Q: The target is an IraD/Gp25-like domain-containing protein: MVAEDESIRQAILLLISTVPGERVMRPSYGCLLHRLIFSPNDDTTAGLAIHYVRQALERWEPRIDILKIDAGRNETDPGRLDVSLAYRVRATLRTDELIIPVRLTDEVPA

The starting antibody Fv, numbered sequentially along its heavy (H:) and light (L:) chains, is: VH: QVQLQESGPGLVKPSQTLSLTCSFSGFSLSTGELGVGWIRQPSGKGLEWLAHISWRGREQYNPSLKSRLTISKDTSKNQVSLKITSVTAADTAVYFCARLVIFIQTFDSWGQGTLVTVSS VL: DIQMTQSTSSLSASVGDRVTITCRASQSIESLLNWYQQKPGKAVKLLIYWAYLLHSGVPSRFSGSGSGTDYTLTISSLQQEDFATYFCQQTIRAPFTFGQGTKLEIK

In silico complex, binder last:
Amino acid sequence: MVAEDESIRQAILLLISTVPGERVMRPSYGCLLHRLIFSPNDDTTAGLAIHYVRQALERWEPRIDILKIDAGRNETDPGRLDVSLAYRVRATLRTDELIIPVRLTDEVPA
Amino acid sequence: QVQLQESGPGLVKPSQTLSLTCSFSGFSLSTGELGVGWIRQPSGKGLEWLAHISWRGREQYNPSLKSRLTISKDTSKNQVSLKITSVTAADTAVYFCARLVIFIQTFDSWGQGTLVTVSS
Amino acid sequence: DIQMTQSTSSLSASVGDRVTITCRASQSIESLLNWYQQKPGKAVKLLIYWAYLLHSGVPSRFSGSGSGTDYTLTISSLQQEDFATYFCQQTIRAPFTFGQGTKLEIK
């Protein structure tokens, strides 16, 4: 019950952080968020990030209902786009929220 | 199989320039949103990030040491170099190079480290 | 600079024990935290990134938790090969600072 929710949370984070091709046994597993590096931190990029996260979750995480995906520029790091995900675990009906940091530059500010 | 190996002088006199080279295999800095960084560890102490360089050549330095550090890469040789000028005894440490995965900001593969001693 | 504090420098434990190692940041790091394992004579090994996620090839007995400023690494059933020094590292702001390390020793 609680262990299932934690397992699902970890699976979502693993999926989002995995580049397709990294898993030899499942080469299509992963998320295309990494392709946004060097994109401008604007509404088009935010829309792409939402699309990639939704696409990955719909394909690979059937145990949840997606309640909301949103994205916006981080307040203190202009090279960071934050994707917020709210979801409900189908088996338990409990909800959870995640922030997924998307790095758009190869430099992290001081 | 990702491998990194540090090489350096072992012993350096104070005020000289310390030069380190990281040679790696199993990945390239031509693609893949990767980088290579340098981390050091004085004897019996913690880890200190020094600098890293991305596959695109973007350099980032620890601000406390920036005036003395230069990082560079040679993509065709799979090498990354670090220079530290004007060394003192405080620069005595084991020096590690490590592969940086930029998207998740991790050092996911490390060399064995090389000891550099700064002594008269 | 963000200071990372591992309040315990050394722990003694026996094989089979559940061990918890703590890490505190001087300000919120929003789960942008790595855990590393260091053994003498061996390369440093990434264990956990984004506070929770096991790196490829890391045994499932390792887990990470926490949020904000307070984070933990847990080993659910300690094995002989787990005796090492463990470091946390934040990645929210440069310089990318490490904790001082916690040495896990056999009892």

A: All the structures and binding outcomes here are predicted rather than measured.

Q: Does H:Phe103Tyr sacrifice binding strength?

A: Yes, predicted strength is sacrificed. In CDR-H3, phenylalanine rests against the target's Ser17, Leu33 and His34. The tyrosine variant cannot be placed reliably, so its contacts are unknown, but an added hydroxyl may suit this partly nonpolar site poorly. The starting design remains the baseline.

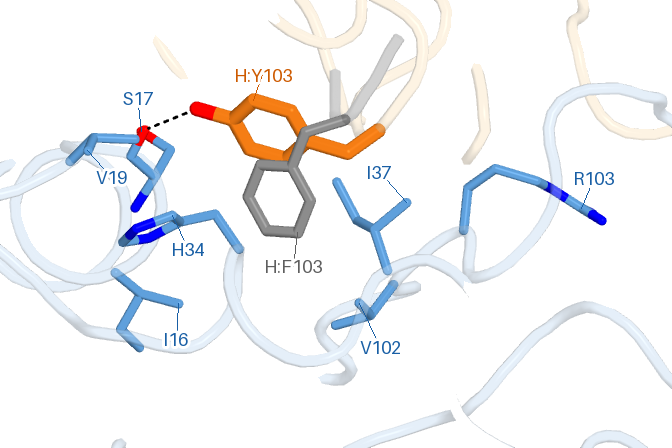
H:Phe103Tyr is shown with the old side chain gray, the new one orange, and target residues including Ser17 and His34 blue. These views use one predicted model apiece and draw its polar contacts as dashes; the text follows the consensus of the predictions, so the two can differ.

Q: With L:Phe96Pro, is binding tightened or loosened?

A: Seemingly neither, in the prediction. This CDR-L3 ring lies against target Val108, while proline finds no lasting contact. That packing appears dispensable, but the baseline keeps phenylalanine.

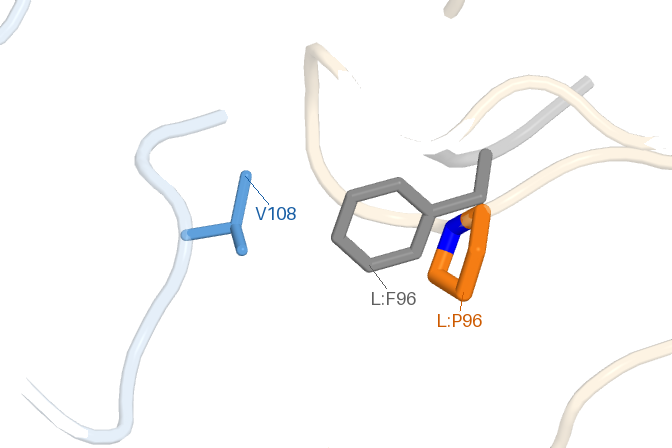
L:Phe96Pro is shown beside target Val108.

Q: Could L:Ala94Glu give the binder a tighter hold?

A: No, a looser hold is predicted, so alanine stays. Its backbone, in CDR-L3, hydrogen-bonds to the backbone of target Pro109. With glutamate, the arrangement of the complex is uncertain. A longer, charged side chain may be hard to fit where two backbones approach so closely.

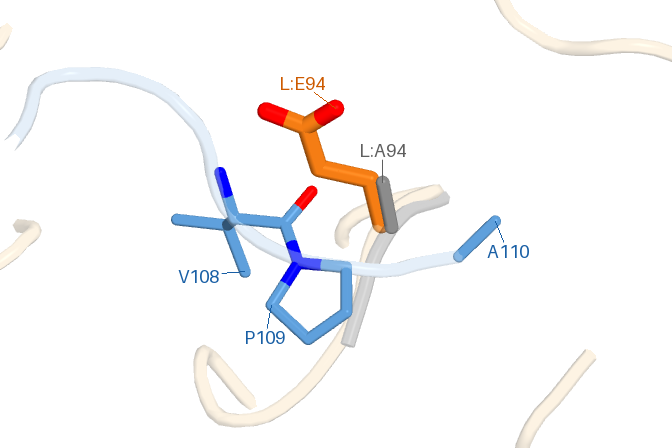
L:Ala94Glu appears with target Val108, Pro109 and Ala110.

Q: Does H:Gln105Ile cost binding strength?

A: No, modelled strength is preserved. Glutamine in CDR-H3 sits against target Val108, whereas isoleucine only grazes Val108 and Arg103. Elsewhere, H:Arg58 loses its salt bridge to target Asp106, and L:Glu30 is no longer near the like-charged target Asp82. Those changes may offset each other. The baseline is unchanged.

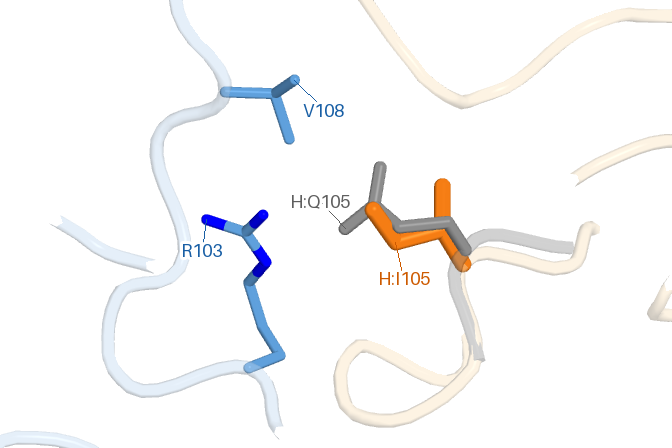
H:Gln105Ile is drawn with target Arg103 and Val108.

Q: Does H:Phe103Ile tighten or loosen binding?

A: It loosens it, by the look of the prediction. The ring's contacts with target Ser17, Leu33 and His34 give way to an uncertain placement. Isoleucine is also hydrophobic, so shape probably matters here too. Phenylalanine stays.

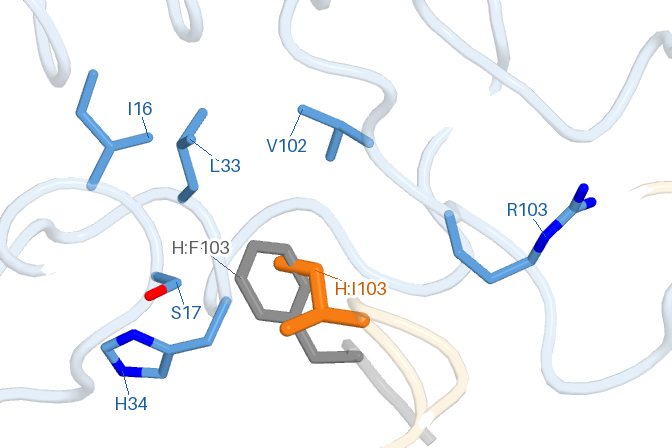
H:Phe103Ile is shown among target Ser17, Leu33 and His34.

Q: Could L:Tyr52Leu strengthen the hold on the target?

A: Yes, a tighter hold is predicted. Tyrosine in CDR-L2 merely brushes Arg9, Gln10 and Leu13 on a target helix, while leucine settles against Gln10. The smaller aliphatic side chain may fit the helix surface better. This variant becomes the baseline.

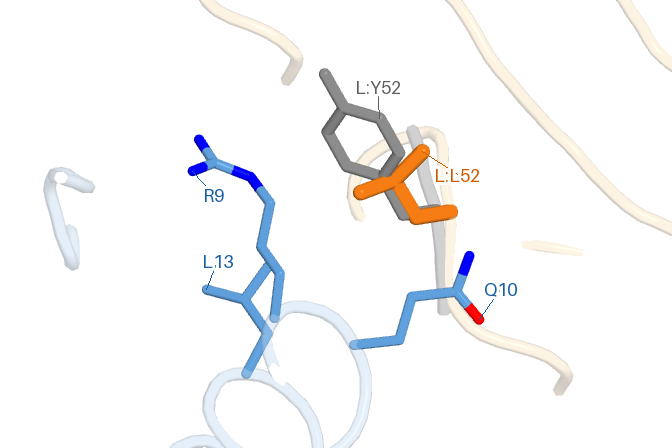
L:Tyr52Leu appears alongside target Arg9, Gln10 and Leu13.

Q: On this new baseline, does H:Phe103Ile sacrifice strength?

A: Yes, and the computed loss is large. Phenylalanine now lies against target Leu33 and Val102, and isoleucine again yields no dependable arrangement. A branched side chain apparently cannot stand in for the flat ring in either background, and the substitution is dropped.

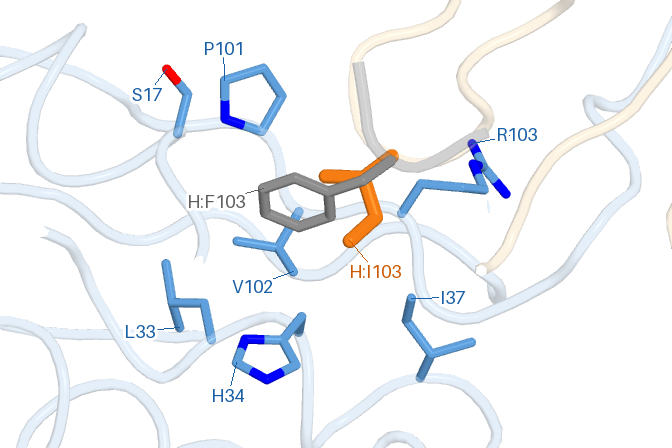
H:Phe103Ile is drawn with target Leu33, His34 and Val102.

Q: With L:Arg93Tyr, is binding tightened or loosened?

A: Loosened, as modelled, so arginine stays. In CDR-L3 it hydrogen-bonds to target Thr76 and leans on Ala110. Tyrosine does both and also reaches Pro109, so the contacts don't explain the decline.

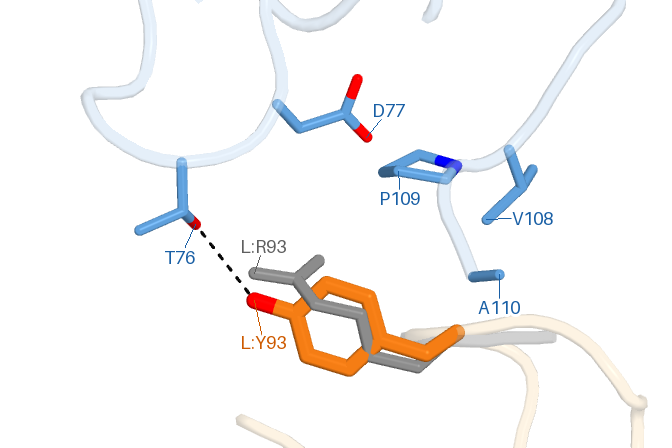
L:Arg93Tyr is shown near target Thr76, Pro109 and Ala110.

Q: Could H:Glu33Gly give a tighter hold?

A: No, the predicted hold stays similar. Glutamate in CDR-H1 touches target Ile37, and glycine, lacking a side chain, makes no consistent contact. That touch seems to contribute little. The baseline retains glutamate.

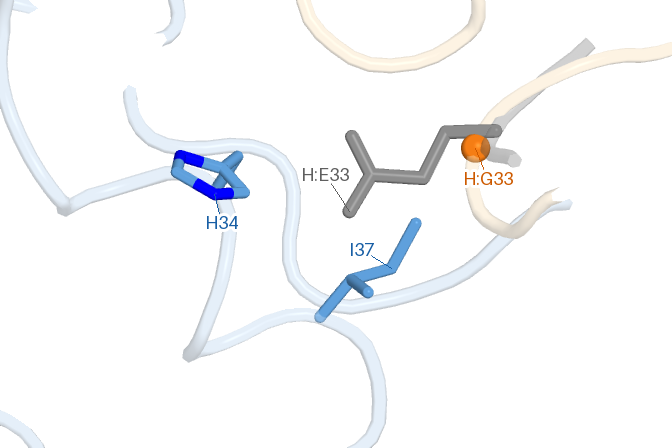
H:Glu33Gly appears with target His34 and Ile37.

Q: Does H:Arg58Lys sacrifice binding strength?

A: No, predicted strength improves greatly. Arginine in CDR-H2 lies against Asp106 and forms salt bridges with both Asp106 and Glu107 in a target loop. Lysine bridges only to Glu107 but packs against both, and L:Leu52 gains contact with target Leu13. Its slimmer tip may fit this acidic stretch better while keeping the positive charge. Lysine joins the baseline.

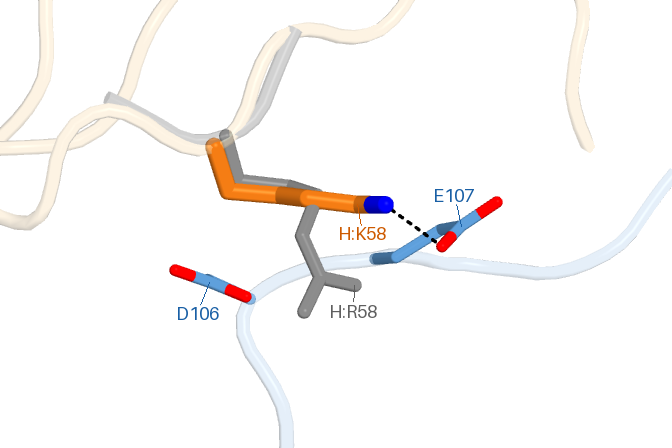
H:Arg58Lys is shown beside target Asp106 and Glu107.

Q: Is binding tighter or looser with L:Leu52Phe?

A: Looser, going by the prediction. Leucine rests on target Gln10 and Leu13. Phenylalanine rests on Arg9 and Leu13, and both it and L:Leu54 make backbone hydrogen bonds to Gln10. Since tyrosine also fares worse than leucine, a ring may sit awkwardly on this helix despite those bonds. Leucine is kept.

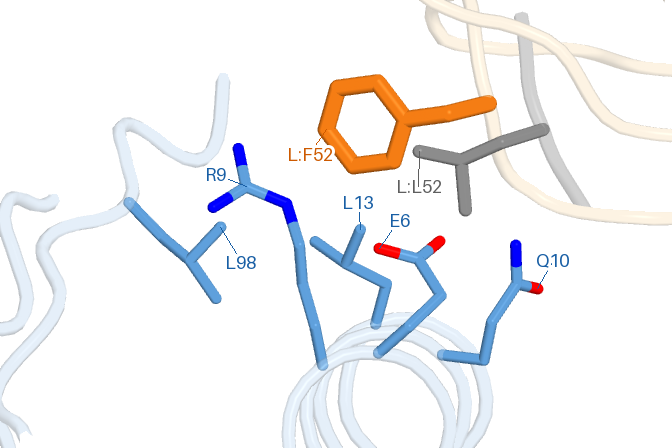
L:Leu52Phe is drawn with target Arg9, Gln10 and Leu13.

Q: Could L:Leu32His tighten the binder's hold?

A: No, a far looser hold is expected. Leucine in CDR-L1 only skims Arg80 and Pro101 on the target's strands. Histidine presses against Pro101, while L:Trp50 loses its own contact with that proline. The polar ring may be displacing a more useful hydrophobic partner, so even a lightly engaged position can matter. Leucine stays.

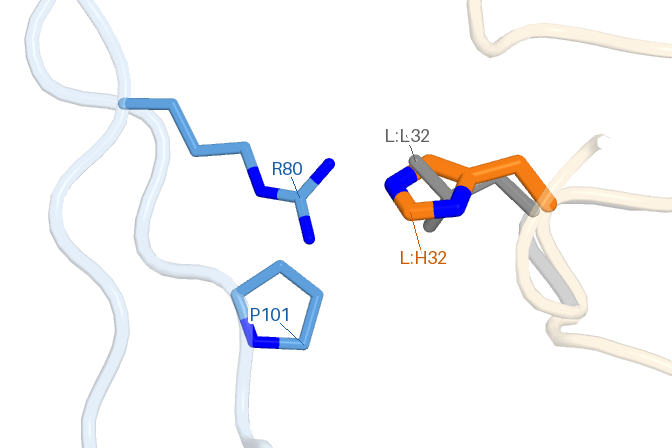
L:Leu32His appears near target Arg80 and Pro101.

Q: Does H:Gln60Phe give up binding strength?

A: Yes, computed strength falls. Glutamine in CDR-H2 hydrogen-bonds to the backbone of target Val108. Phenylalanine spreads across Asp106, Glu107 and Val108 but cannot make that bond, and L:Arg93 loses its hydrogen bond to target Thr76. Nonpolar packing on an acidic loop probably repays those losses poorly. The baseline keeps glutamine.

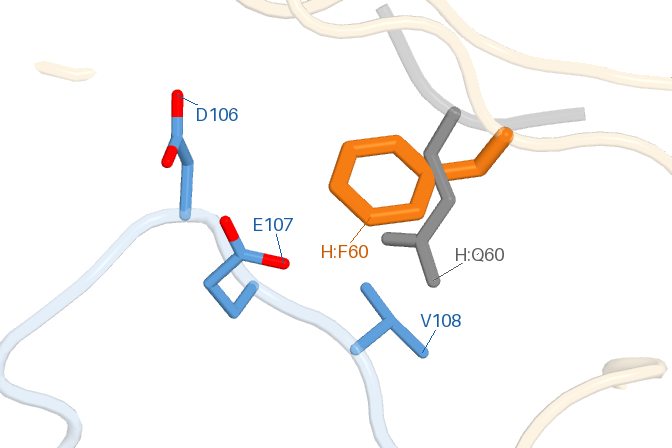
H:Gln60Phe is shown with target Asp106, Glu107 and Val108.

Q: With L:Leu52Lys, is binding tightened or loosened?

A: Loosened, by the look of the model. Leucine's packing against target Gln10 and Leu13 is replaced by a backbone hydrogen bond to Gln10. L:Trp50 gains contact with target Ile100, but that apparently fails to make up for losing a nonpolar side chain on the helix. Leucine remains.

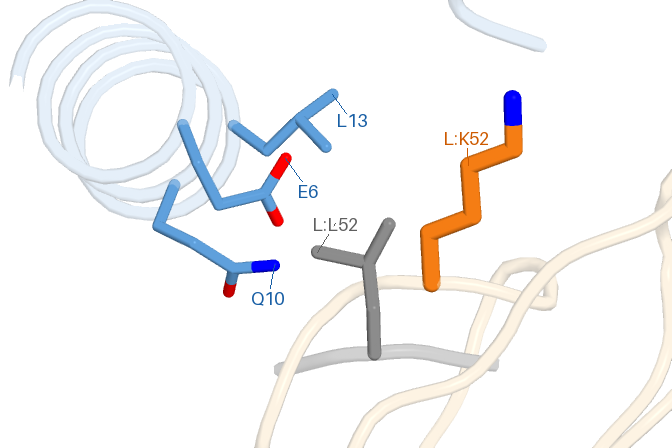
L:Leu52Lys is drawn near target Glu6, Gln10 and Leu13.

Q: Could L:Phe96Ile give a tighter hold?

A: No, the modelled hold stays similar, and the baseline stands. Like proline, isoleucine fails to maintain the ring's contact with target Val108. Meanwhile H:Phe103 picks up target His34, and L:Arg93 lets go of target Ala110. The ring at L:96 again seems to matter little.

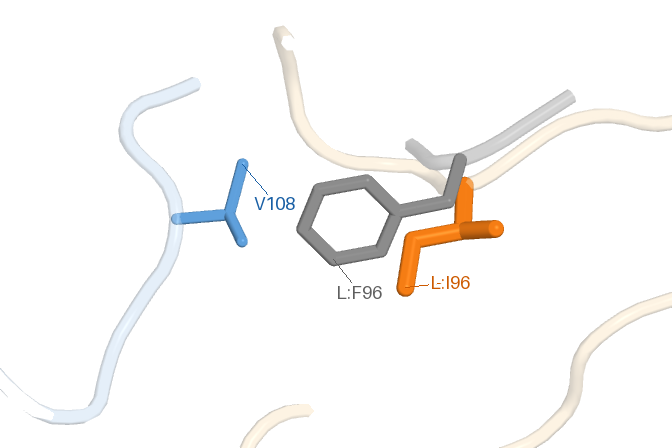
L:Phe96Ile appears beside target Val108.

Q: Does L:Leu53Pro sacrifice binding strength?

A: No, predicted strength improves, and proline enters the baseline. Leucine in CDR-L2 meets target Gln10, Leu13 and Leu14, while proline keeps just the leucines. Contacts alone don't account for the gain, though proline's restricted backbone might steady the loop against this hydrophobic patch.

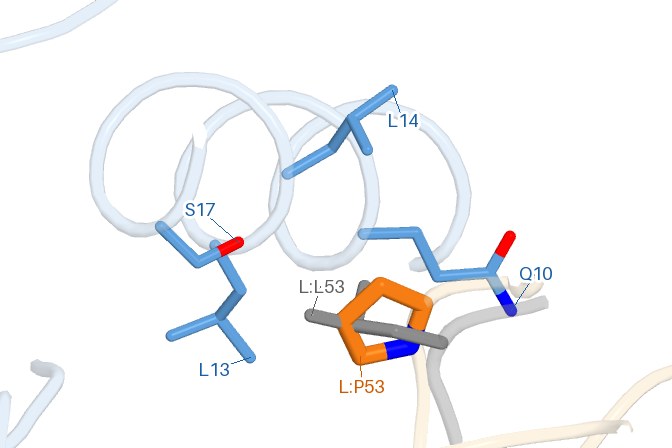
L:Leu53Pro is shown with target Gln10, Leu13 and Leu14.

Q: Does H:Arg56Tyr tighten or loosen binding?

A: Seemingly neither, as computed. Both side chains reach target Phe38 from CDR-H2, but tyrosine forfeits the salt bridge to Asp106. H:Ile102 and H:Gln105 gain contact with target Arg103, while H:Glu33 and H:Trp55 lose target Ile37 and H:Gln105 loses target Val108. The gains and losses may roughly balance. Arginine is retained.

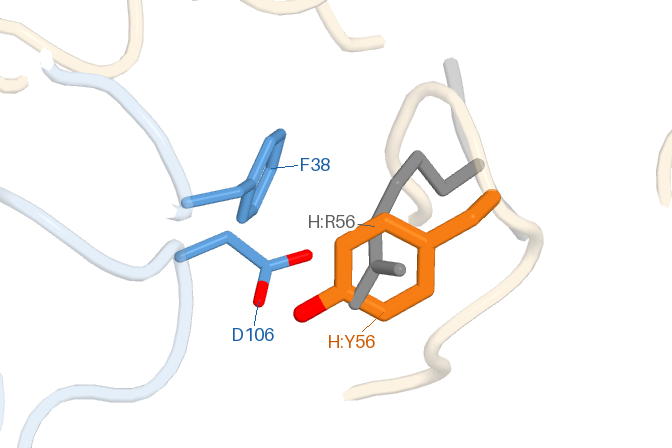
H:Arg56Tyr is drawn with target Phe38 and Asp106.

Q: Which variant is best overall?

A: The one combining L:Tyr52Leu, H:Arg58Lys and L:Leu53Pro. Its predicted binding is far better than the starting design's, and its interface is modelled with confidence. Its sequence is: VH: QVQLQESGPGLVKPSQTLSLTCSFSGFSLSTGELGVGWIRQPSGKGLEWLAHISWRGKEQYNPSLKSRLTISKDTSKNQVSLKITSVTAADTAVYFCARLVIFIQTFDSWGQGTLVTVSS VL: DIQMTQSTSSLSASVGDRVTITCRASQSIESLLNWYQQKPGKAVKLLIYWALPLHSGVPSRFSGSGSGTDYTLTISSLQQEDFATYFCQQTIRAPFTFGQGTKLEIK

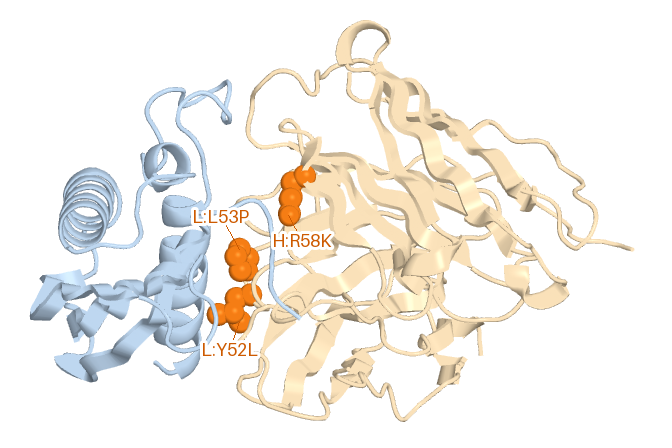
The whole final complex shows the target in pale blue, the binder in pale orange, and side chains that differ from the start as orange spheres.

Q: What does this target want from a binder?

A: Along the target helix bearing Gln10, Leu13 and Leu14, the predictions favor compact nonpolar side chains: leucine at L:52 over an aromatic ring or lysine, and proline at L:53. Beside target Leu33 and Val102, they favor the plain ring of H:Phe103 over tyrosine or isoleucine.

On the target loop from Asp106 to Ala110, they favor positive charge and hydrogen bonding: lysine over arginine at H:58, glutamine at H:60 to reach the backbone, arginine at L:93, and small alanine at L:94 where the backbones pair.

They argue against glutamate at L:94, phenylalanine at H:60, tyrosine at L:93 and especially histidine at L:32, although the last three each add packing of their own. H:33, H:56, H:105 and L:96 tolerate the substitutions tried, with no clear predicted gain.